User: The target is thioredoxin domain-containing protein 17, from Endopterygota.

Target sequence: MVIQHNVKGYEAFTKLVEELESNADGQPIHVLFSGGKDETGASWCPYCVKAEPVVHDALPKAPEKSHFIHVDVGERAYWKDLNCPFRKDPNTHLIFLPTLLRWKSPQRLDGERVSNKDLVEMIFEDED

Starting binder sequence: GNPNATIYKVQEEKDFTVYRISEEVPTKEFLQALKKEGVAFRLGQLKGEIYVIVGKDSELFDRIAKEQFGIEVKEEFYKVYEEMLKQ

In silico complex, binder last:
């Protein structure tokens, strides 16, 4: 079974992923970066809303005992600021939302393609 | 292969290259091949078109397209990356 985590914000994400890496269990970590809700409570990221159920339904394709982290990157204004840490950190280097990736792997899906079931499964699956 | 399966290199930058791929490219299989060979990529979109944004592995991207999929990468340069960021 995939071990699921939910965090909000850059600091919570980096703390969590560092803890998971330090545990040295060797299991993959997959991350969905998603926009949160605005001050009215509505999601400001329509592609994220579309992608989230597709990604969640595809979780059974991820390796057993792997980790999945759903990251709420915060409000729209925070995300749109080019100094946003999610954009500047070379390990995340986000340019689109949503983004689905395997942590420290050089491949990722961005935007509307995170709603493509076959591509999401491709990201979750091992090559070997 | 499918003669309508096309790939164009559309924008070259210092640290990345942008390709446009047609719907006829077997996209899942192609991206799996890129992933297997360790090609860094991310996807983009604009006006219904599929773009693959490749880091420093554009030469390997071109070789995989040709050798594994029979697709010669063509060139049609225009600015698209900055436009994708505005969406």
């Amino acid at each position: 079974m995939v071990i699921q985590h939910n965090v909000k914000g850059y600091e919570a994400f980096t703390k969590l992923v560092e803890e998971l890496e330090s545990n040295a269990d060797g299991q993959p970590i997959h991350v969905l970066f998603s926009g949160g809700k605005d001050e009215t409570g509505a999601s400001w990221c329509p592609y994220c809303v579309k992608a989230e159920p597709v990604v969640h339904d595809a979780l059974p394709k991820a390796p057993e005992k792997s980790h999945f982290i759903h990251v709420d990157v915060g409000e729209r204004a925070y995300w749109k600021d080019l100094n946003c840490p999610f954009r500047k950190d070379p390990n995340t280097h986000l340019i689109f939302l949503p983004t689905l990736l395997r942590w420290k792997s050089p491949q990722r899906l961005d935007g509307e393609r995170v709603s493509n079931k076959d591509l999401v499964e491709m990201i979750f699956e091992d090559e070997d | 292969g499918n003669p309508n399966a096309t790939i164009y290199k559309v924008q070259e930058e210092k640290d990345f290259t942008v390709y446009r791929i047609s719907e006829e490219v077997p996209t899942k299989e192609f991206l799996q091949a890129l992933k297997k060979e360790g090609v860094a990529f991310r996807l983009g979109q604009l006006k219904g078109e599929i773009y693959v944004i490749v880091g420093k592995d554009s030469e390997l991207f071109d070789r995989i397209a040709k050798e594994q999929f029979g697709i010669e990468v063509k060139e049609e340069f225009y600015k698209v990356y900055e436009e994708m960021l505005k969406q």

All structures and binding effects here are inferred by computation, not observed in experiments.

After the R42K change, does binding to the target go down?

Advisor: Yes, it is predicted to drop sharply. The binder's Arg42, on strand 3, hydrogen-bonds to the backbone of target His93 and rests against Ile95 and Arg108. With lysine, no reliable complex emerges. The charge is the same, so arginine's reach and flat, hydrogen-bonding guanidinium group probably matter.

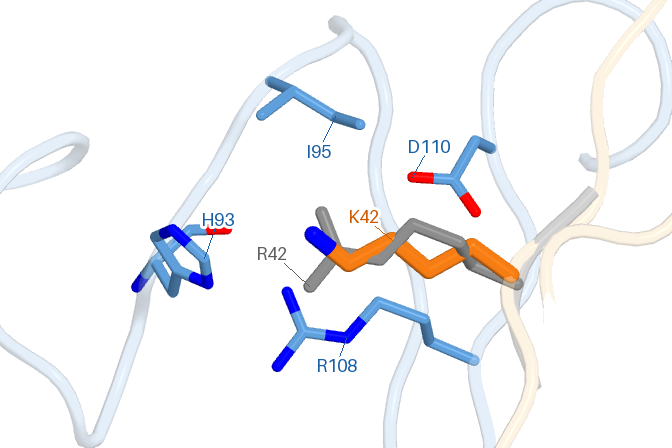
R42K near target His93, Ile95, Arg108 and Asp110, with the old side chain gray, the new one orange and target residues blue. Here and below, any dashes link polar atoms that lie close in one sampled model; the discussion ignores those that don't recur across predictions.

User: Would V52A hurt how this binder sticks to the target?

Advisor: No, it should help a great deal, and the variant becomes the incumbent. Neither valine nor alanine at this strand 4 position makes a lasting target contact. Elsewhere, binder Leu43 now pairs its backbone with those of target Arg108 and Asp110, and binder Gln87 meets Phe96, while binder Leu31 leaves Leu119. The smaller side chain may let the binder's sheet settle against the target's strand.

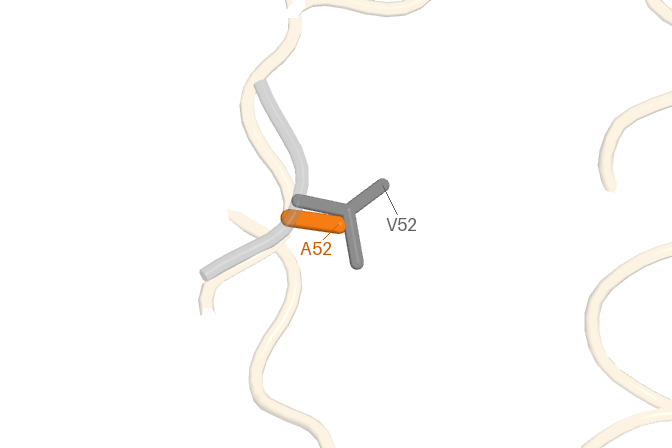
V52A, with no target residue near enough to show.

User: Estimate whether L31R improves, impairs or maintains binding.

Advisor: It likely impairs it severely. Leu31, on the binder's first helix, lies against target Met122, and the arginine variant has no dependable binding mode. A charge is probably costly on this greasy patch.

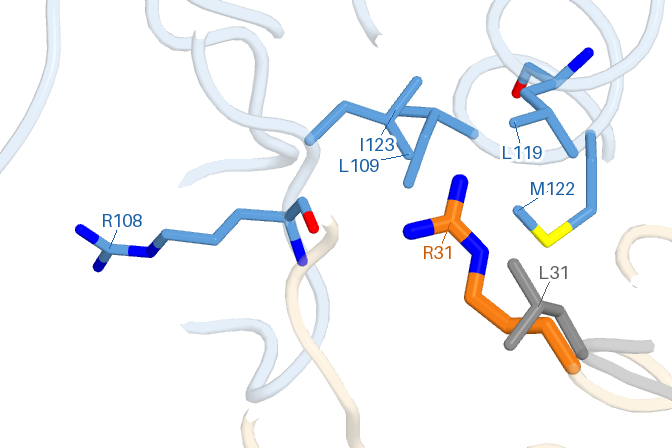
L31R overlaid on the earlier pose, near target Leu109, Leu119, Met122 and Ile123.

User: How would you describe the impact of K35H with F41L?

Advisor: Strongly negative, most likely. Binder Lys35 forms a salt bridge with target Glu127 and hydrogen-bonds to the backbone of Met122 and Glu125. Binder Phe41 pairs its backbone with target Pro106 and Arg108 and touches Gln107. The variant cannot be placed with confidence. Histidine lacks lysine's reach and steady charge, but either change could be responsible.

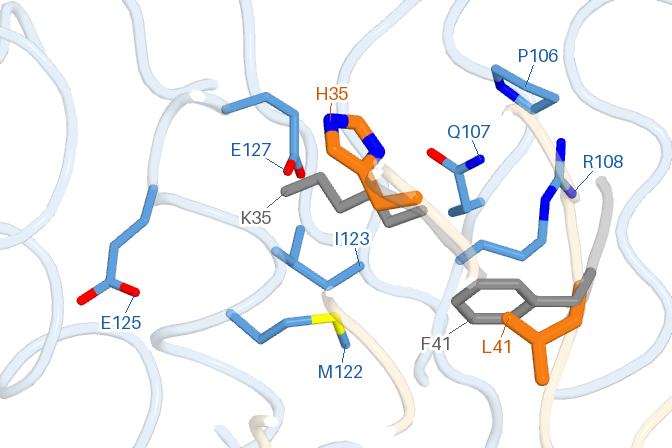
K35H and F41L overlaid on the earlier pose, near target Pro106, Gln107, Met122 and Glu127.

User: Rank Q32L with F41D against the incumbent: which binds more strongly?

Advisor: Neither; they look equivalent in the predictions, so the incumbent stays. Binder Leu32 touches target Met122 as glutamine did. The pose shifts, and Asp41 trades phenylalanine's backbone pairing for a salt bridge with target Arg113. Binder Leu31 moves from Met122 to Arg113 and Leu119. The new contacts may offset the lost ones.

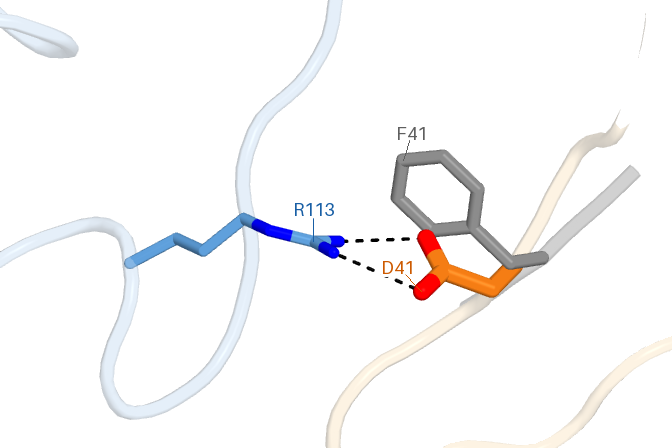
F41D beside target Arg113, with the old binder overlaid on the new pose.

User: Does V39L make binding go down?

Advisor: Yes, predicted binding falls steeply. Either residue in this binder loop hydrogen-bonds through its backbone to target Gln107. Elsewhere, binder Tyr81 gains target Ile95, while Ile50 loses target Arg113 and Gln87 loses target Phe96. These modest shifts do not readily explain so large a loss.

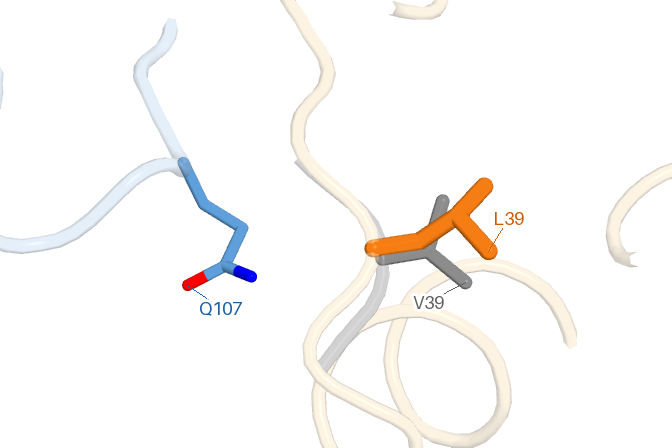
V39L beside target Gln107.

User: Would F41K with K86E hurt binding?

Advisor: Yes, it is predicted to hurt badly, leaving no convincing complex. In the incumbent, Phe41 lines the target's Pro106 to Arg108 stretch, and the backbone of binder Lys86 bonds to target Lys80. Lysine at 41 might be repelled by the target's arginines, but the charge reversal at 86 cannot be ruled out.

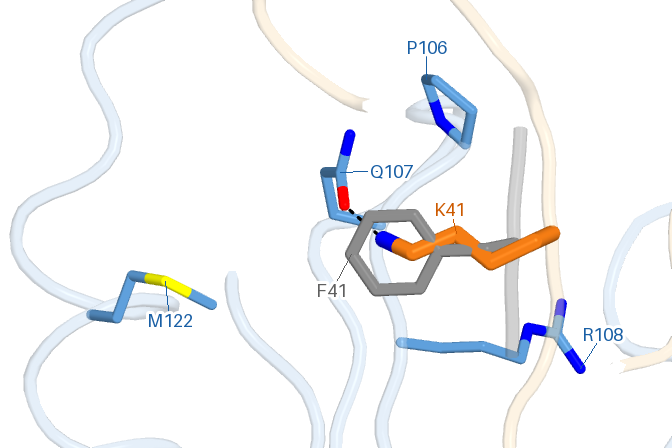
F41K near target Pro106, Gln107, Arg108 and Met122.

User: Estimate the effect of K35H with R42W.

Advisor: It likely impairs binding heavily, and no trustworthy pose remains. Binder Lys35 and Arg42 form salt bridges with target Glu127 and Asp110 respectively. Both positive charges give way to rings, which probably cannot reproduce those contacts, though the blame cannot be divided.

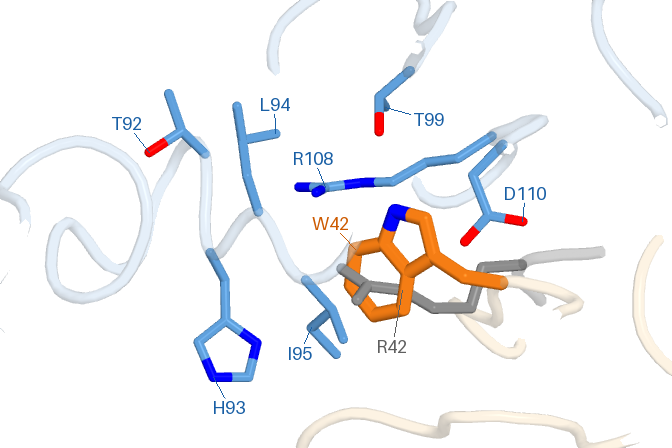
R42W near target His93, Ile95, Arg108 and Asp110.

User: What is the impact of Q45M with Q87L?

Advisor: Very negative, most likely. Binder Gln45 touches target Glu112 and hydrogen-bonds to Arg113, while binder Gln87 touches Phe96 and bonds through its backbone to Lys80. The variant's placement is unresolved. Methionine cannot replace the amide's hydrogen bonding, which may contribute, but neither change is tested alone.

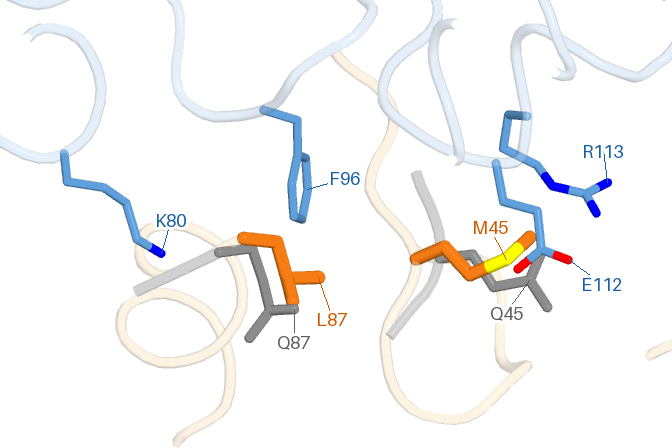
Q45M and Q87L overlaid on the earlier pose, near target Lys80, Phe96, Glu112 and Arg113.

User: Which binds more strongly, the incumbent or a variant with R42E and I53F?

Advisor: The incumbent, by a wide predicted margin; the variant finds no credible pose. Glutamate at binder position 42 would face target Asp110 with a like charge and could not donate arginine's hydrogen bond to the His93 backbone. Binder Ile53 only grazes target Ile95, and phenylalanine's share in the loss is unknown.

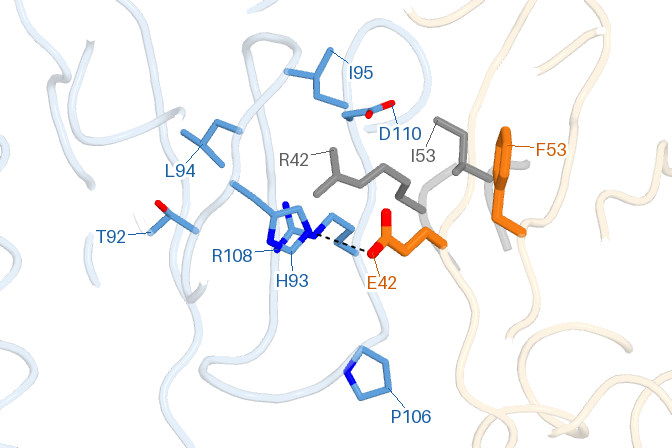
R42E and I53F near target His93, Ile95, Arg108 and Asp110.

User: After E12Q and L46F, does binding go down?

Advisor: No, it is predicted to go up, and this variant becomes the incumbent, retaining Ala52. Neither binder strand position holds a steady target contact before or after. However, binder Lys28 gains a salt bridge with target Glu125, Leu31 regains target Leu119, and the Gln87 backbone bonds to target Arg87. The benefit seems indirect and cannot be assigned to either change.

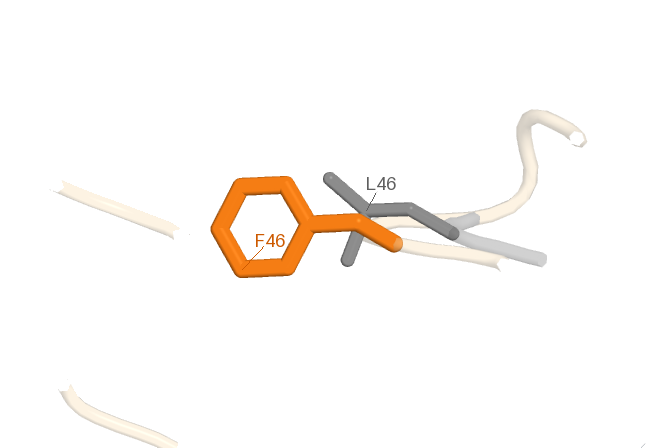
L46F, with no target residue within drawing range.

User: Would A40M hurt how the binder sticks?

Advisor: Yes, it is predicted to hurt greatly. Binder Ala40 sits against target Pro106, just before the paired strand. With methionine, the model cannot settle on a complex, suggesting little room for a long side chain.

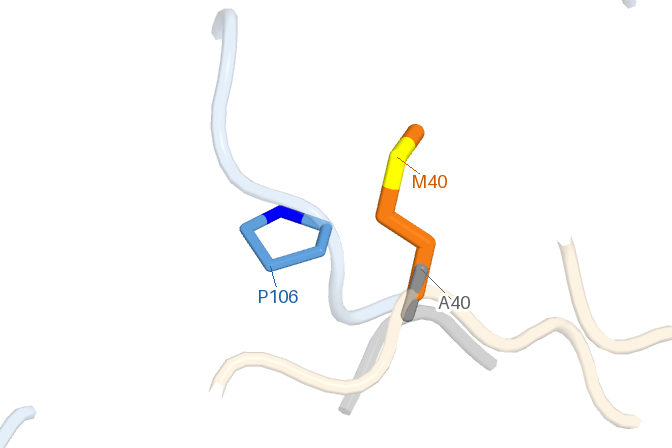
A40M beside target Pro106.

User: Estimate what K28F with G44K does to binding.

Advisor: It likely impairs it drastically, with no clear docking left. Binder Lys28 lies against target Asp118 and Met122 and forms salt bridges with Glu121 and Glu125, which phenylalanine cannot do. Binder Gly44 skims target Asp110 and Arg113, where lysine might crowd the strand. Either could explain the loss.

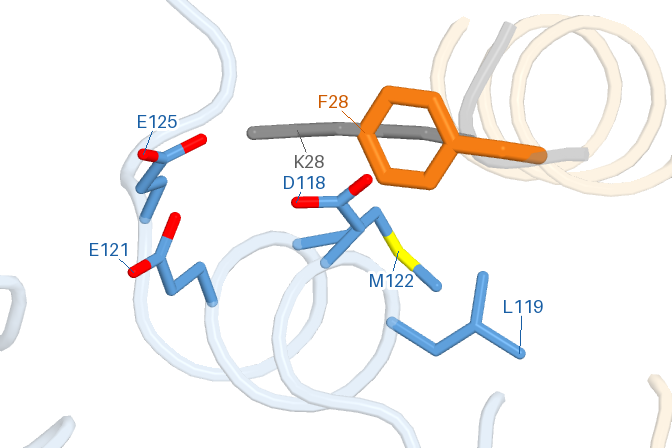
K28F overlaid on the earlier pose, near target Asp118, Glu121, Met122 and Glu125.

User: How would you describe the impact of K35Q with Q87Y?

Advisor: Most likely a large negative, and the bound arrangement becomes uncertain. Glutamine at binder position 35 can donate hydrogen bonds but cannot keep the salt bridge to target Glu127. Tyrosine adds bulk where binder Gln87 touches target Phe96 and bonds through its backbone to Trp79 and Arg87. Their effects are not separable.

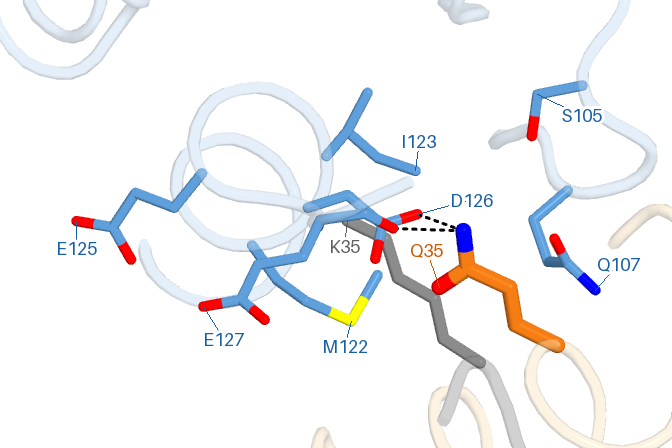
K35Q near target Gln107, Met122, Glu125 and Glu127.

User: Rank L31E with K35Y against the incumbent.

Advisor: The incumbent is predicted to bind far more strongly, and the variant lacks a reliable pose. Binder Leu31 covers target Leu119 and Met122, an unfavorable setting for glutamate. Tyrosine also removes Lys35's charge beside target Glu127, so both changes plausibly contribute.

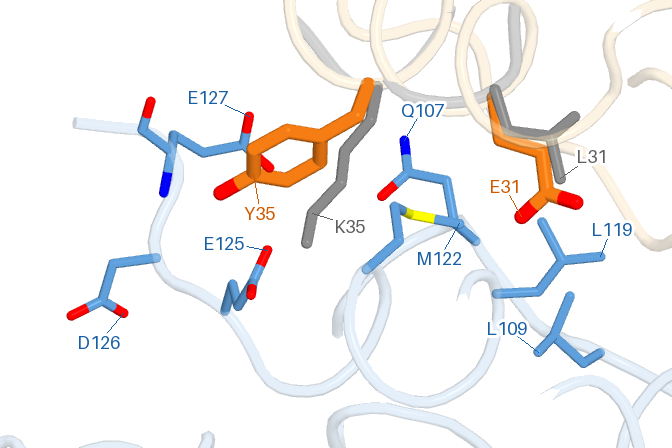
L31E and K35Y overlaid on the earlier pose, near target Leu119, Met122, Glu125 and Glu127.

User: With P26A and D62E, does binding go down?

Advisor: No, predicted binding rises, and both changes join the incumbent. Binder loop position 26 only brushes target Leu119 either way, and position 62, on helix 2, has no persistent target contact. Binder Glu23 gains a salt bridge with target Arg113, and Arg42 now packs against target Asp110. Removing proline might relax the loop carrying Glu23, but no variant isolates that effect.

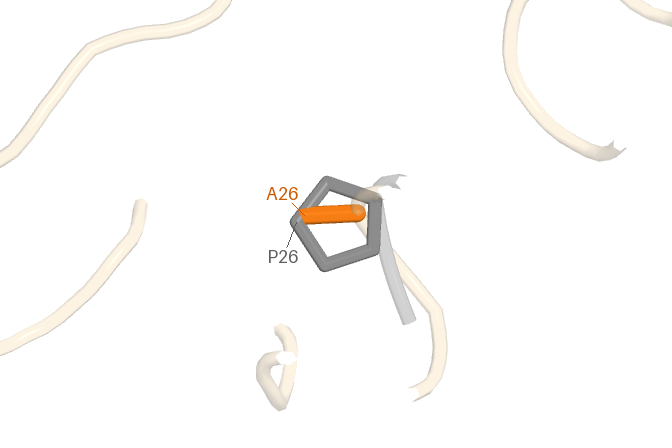
P26A, with no target residue close enough to appear.

User: Would L43Y hurt binding?

Advisor: Yes, it is predicted to hurt considerably. At binder position 43, tyrosine keeps leucine's backbone pairing with target Arg108 and Asp110 and its contacts with Leu109 and Arg113. Binder Lys28 loses target Asp118, and Arg42 no longer packs against Asp110. The larger ring may strain the fit, though the contacts explain little of the drop.

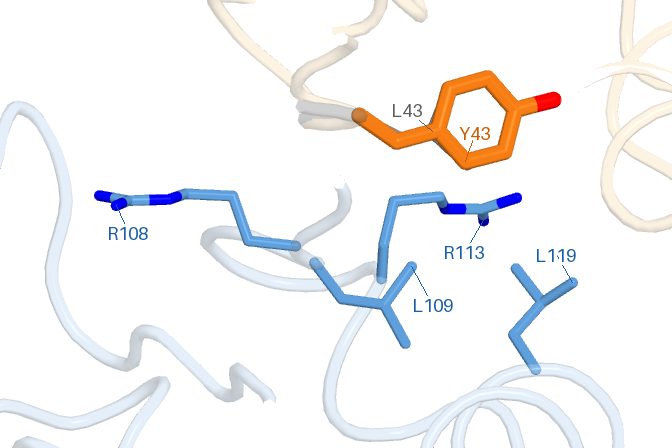
L43Y near target Arg108, Leu109, Arg113 and Leu119.

User: Estimate whether K35Y with Q45W improves, impairs or maintains binding.

Advisor: It likely impairs it greatly. Binder Tyr35 touches target Pro106, Gln107, Met122 and Ile123 and bonds to the Arg108 backbone, but loses lysine's bonds to the Met122 and Glu125 backbone. Binder Trp45 swaps hydrogen bonds with target Glu112 and Arg113 for one with Tyr47. Binder Lys28 also loses its Glu125 salt bridge. The added aromatic packing apparently cannot repay these polar losses.

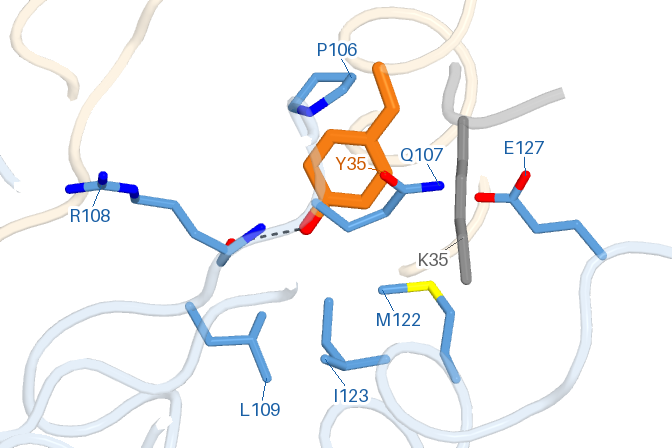
K35Y near target Pro106, Gln107, Arg108, Met122, Ile123 and Glu127.

User: Which binds more strongly, L31Y or the incumbent?

Advisor: Neither; they are predicted to be about level, so the incumbent stays. Binder Tyr31 keeps target Met122, trades Leu119 for Gln107, Leu109 and Ile123, and bonds to the Arg108 backbone. Binder Lys35 gains a salt bridge with target Asp126, while Lys28 loses its bridge with Glu125. Unlike arginine, a large uncharged ring seems acceptable here.

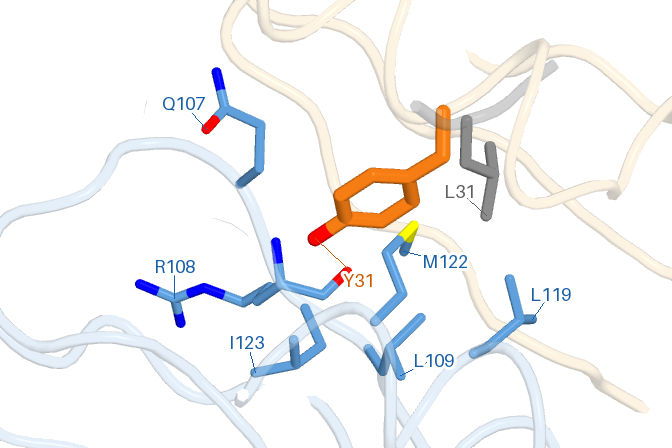
L31Y near target Gln107, Arg108, Leu109, Leu119, Met122 and Ile123.

User: Which design is best overall, and what does this target want?

Advisor: The best carries V52A, E12Q, L46F, P26A and D62E, and is predicted to bind far better than the start, with a confidently modelled interface.

Final binder sequence: GNPNATIYKVQQEKDFTVYRISEEVATKEFLQALKKEGVAFRLGQFKGEIYAIVGKDSELFERIAKEQFGIEVKEEFYKVYEEMLKQ

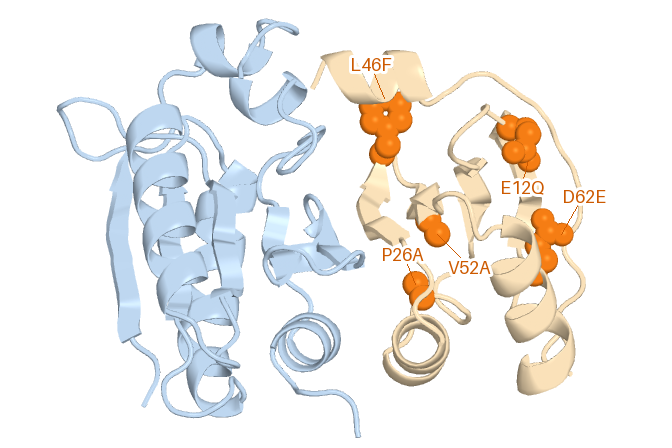
The whole final complex, with the target pale blue, the binder pale orange and side chains that differ from the start as orange spheres.

The predictions favor a binder strand whose residues 41 and 43 pair with the target's backbone from Pro106 to Asp110. They favor small alanine at 40, arginine at 42 for target His93 and Asp110, and compact hydrophobic residues at 39 and 43. Phe41 is replaceable in a variant with Asp41 and Leu32, but the pose shifts without benefit.

On the binder's first helix, they favor leucine or tyrosine at 31 over target Met122, flanked by Lys28 and Lys35 facing the target's acidic end. Binder Glu23 and Gln45 supply polar partners for target Arg113, while Met84, Leu85 and Gln87 cover target Ile95 and Phe96. Evidence for the side chains at 28, 35, 45 and 87 comes only from paired changes.

The predictions argue against charge at 31, extra bulk at 39, 40 or 43, and replacing Arg42, even with lysine. They favor preserving the contact residues and tuning positions with little or no target contact, most clearly with alanine at 52.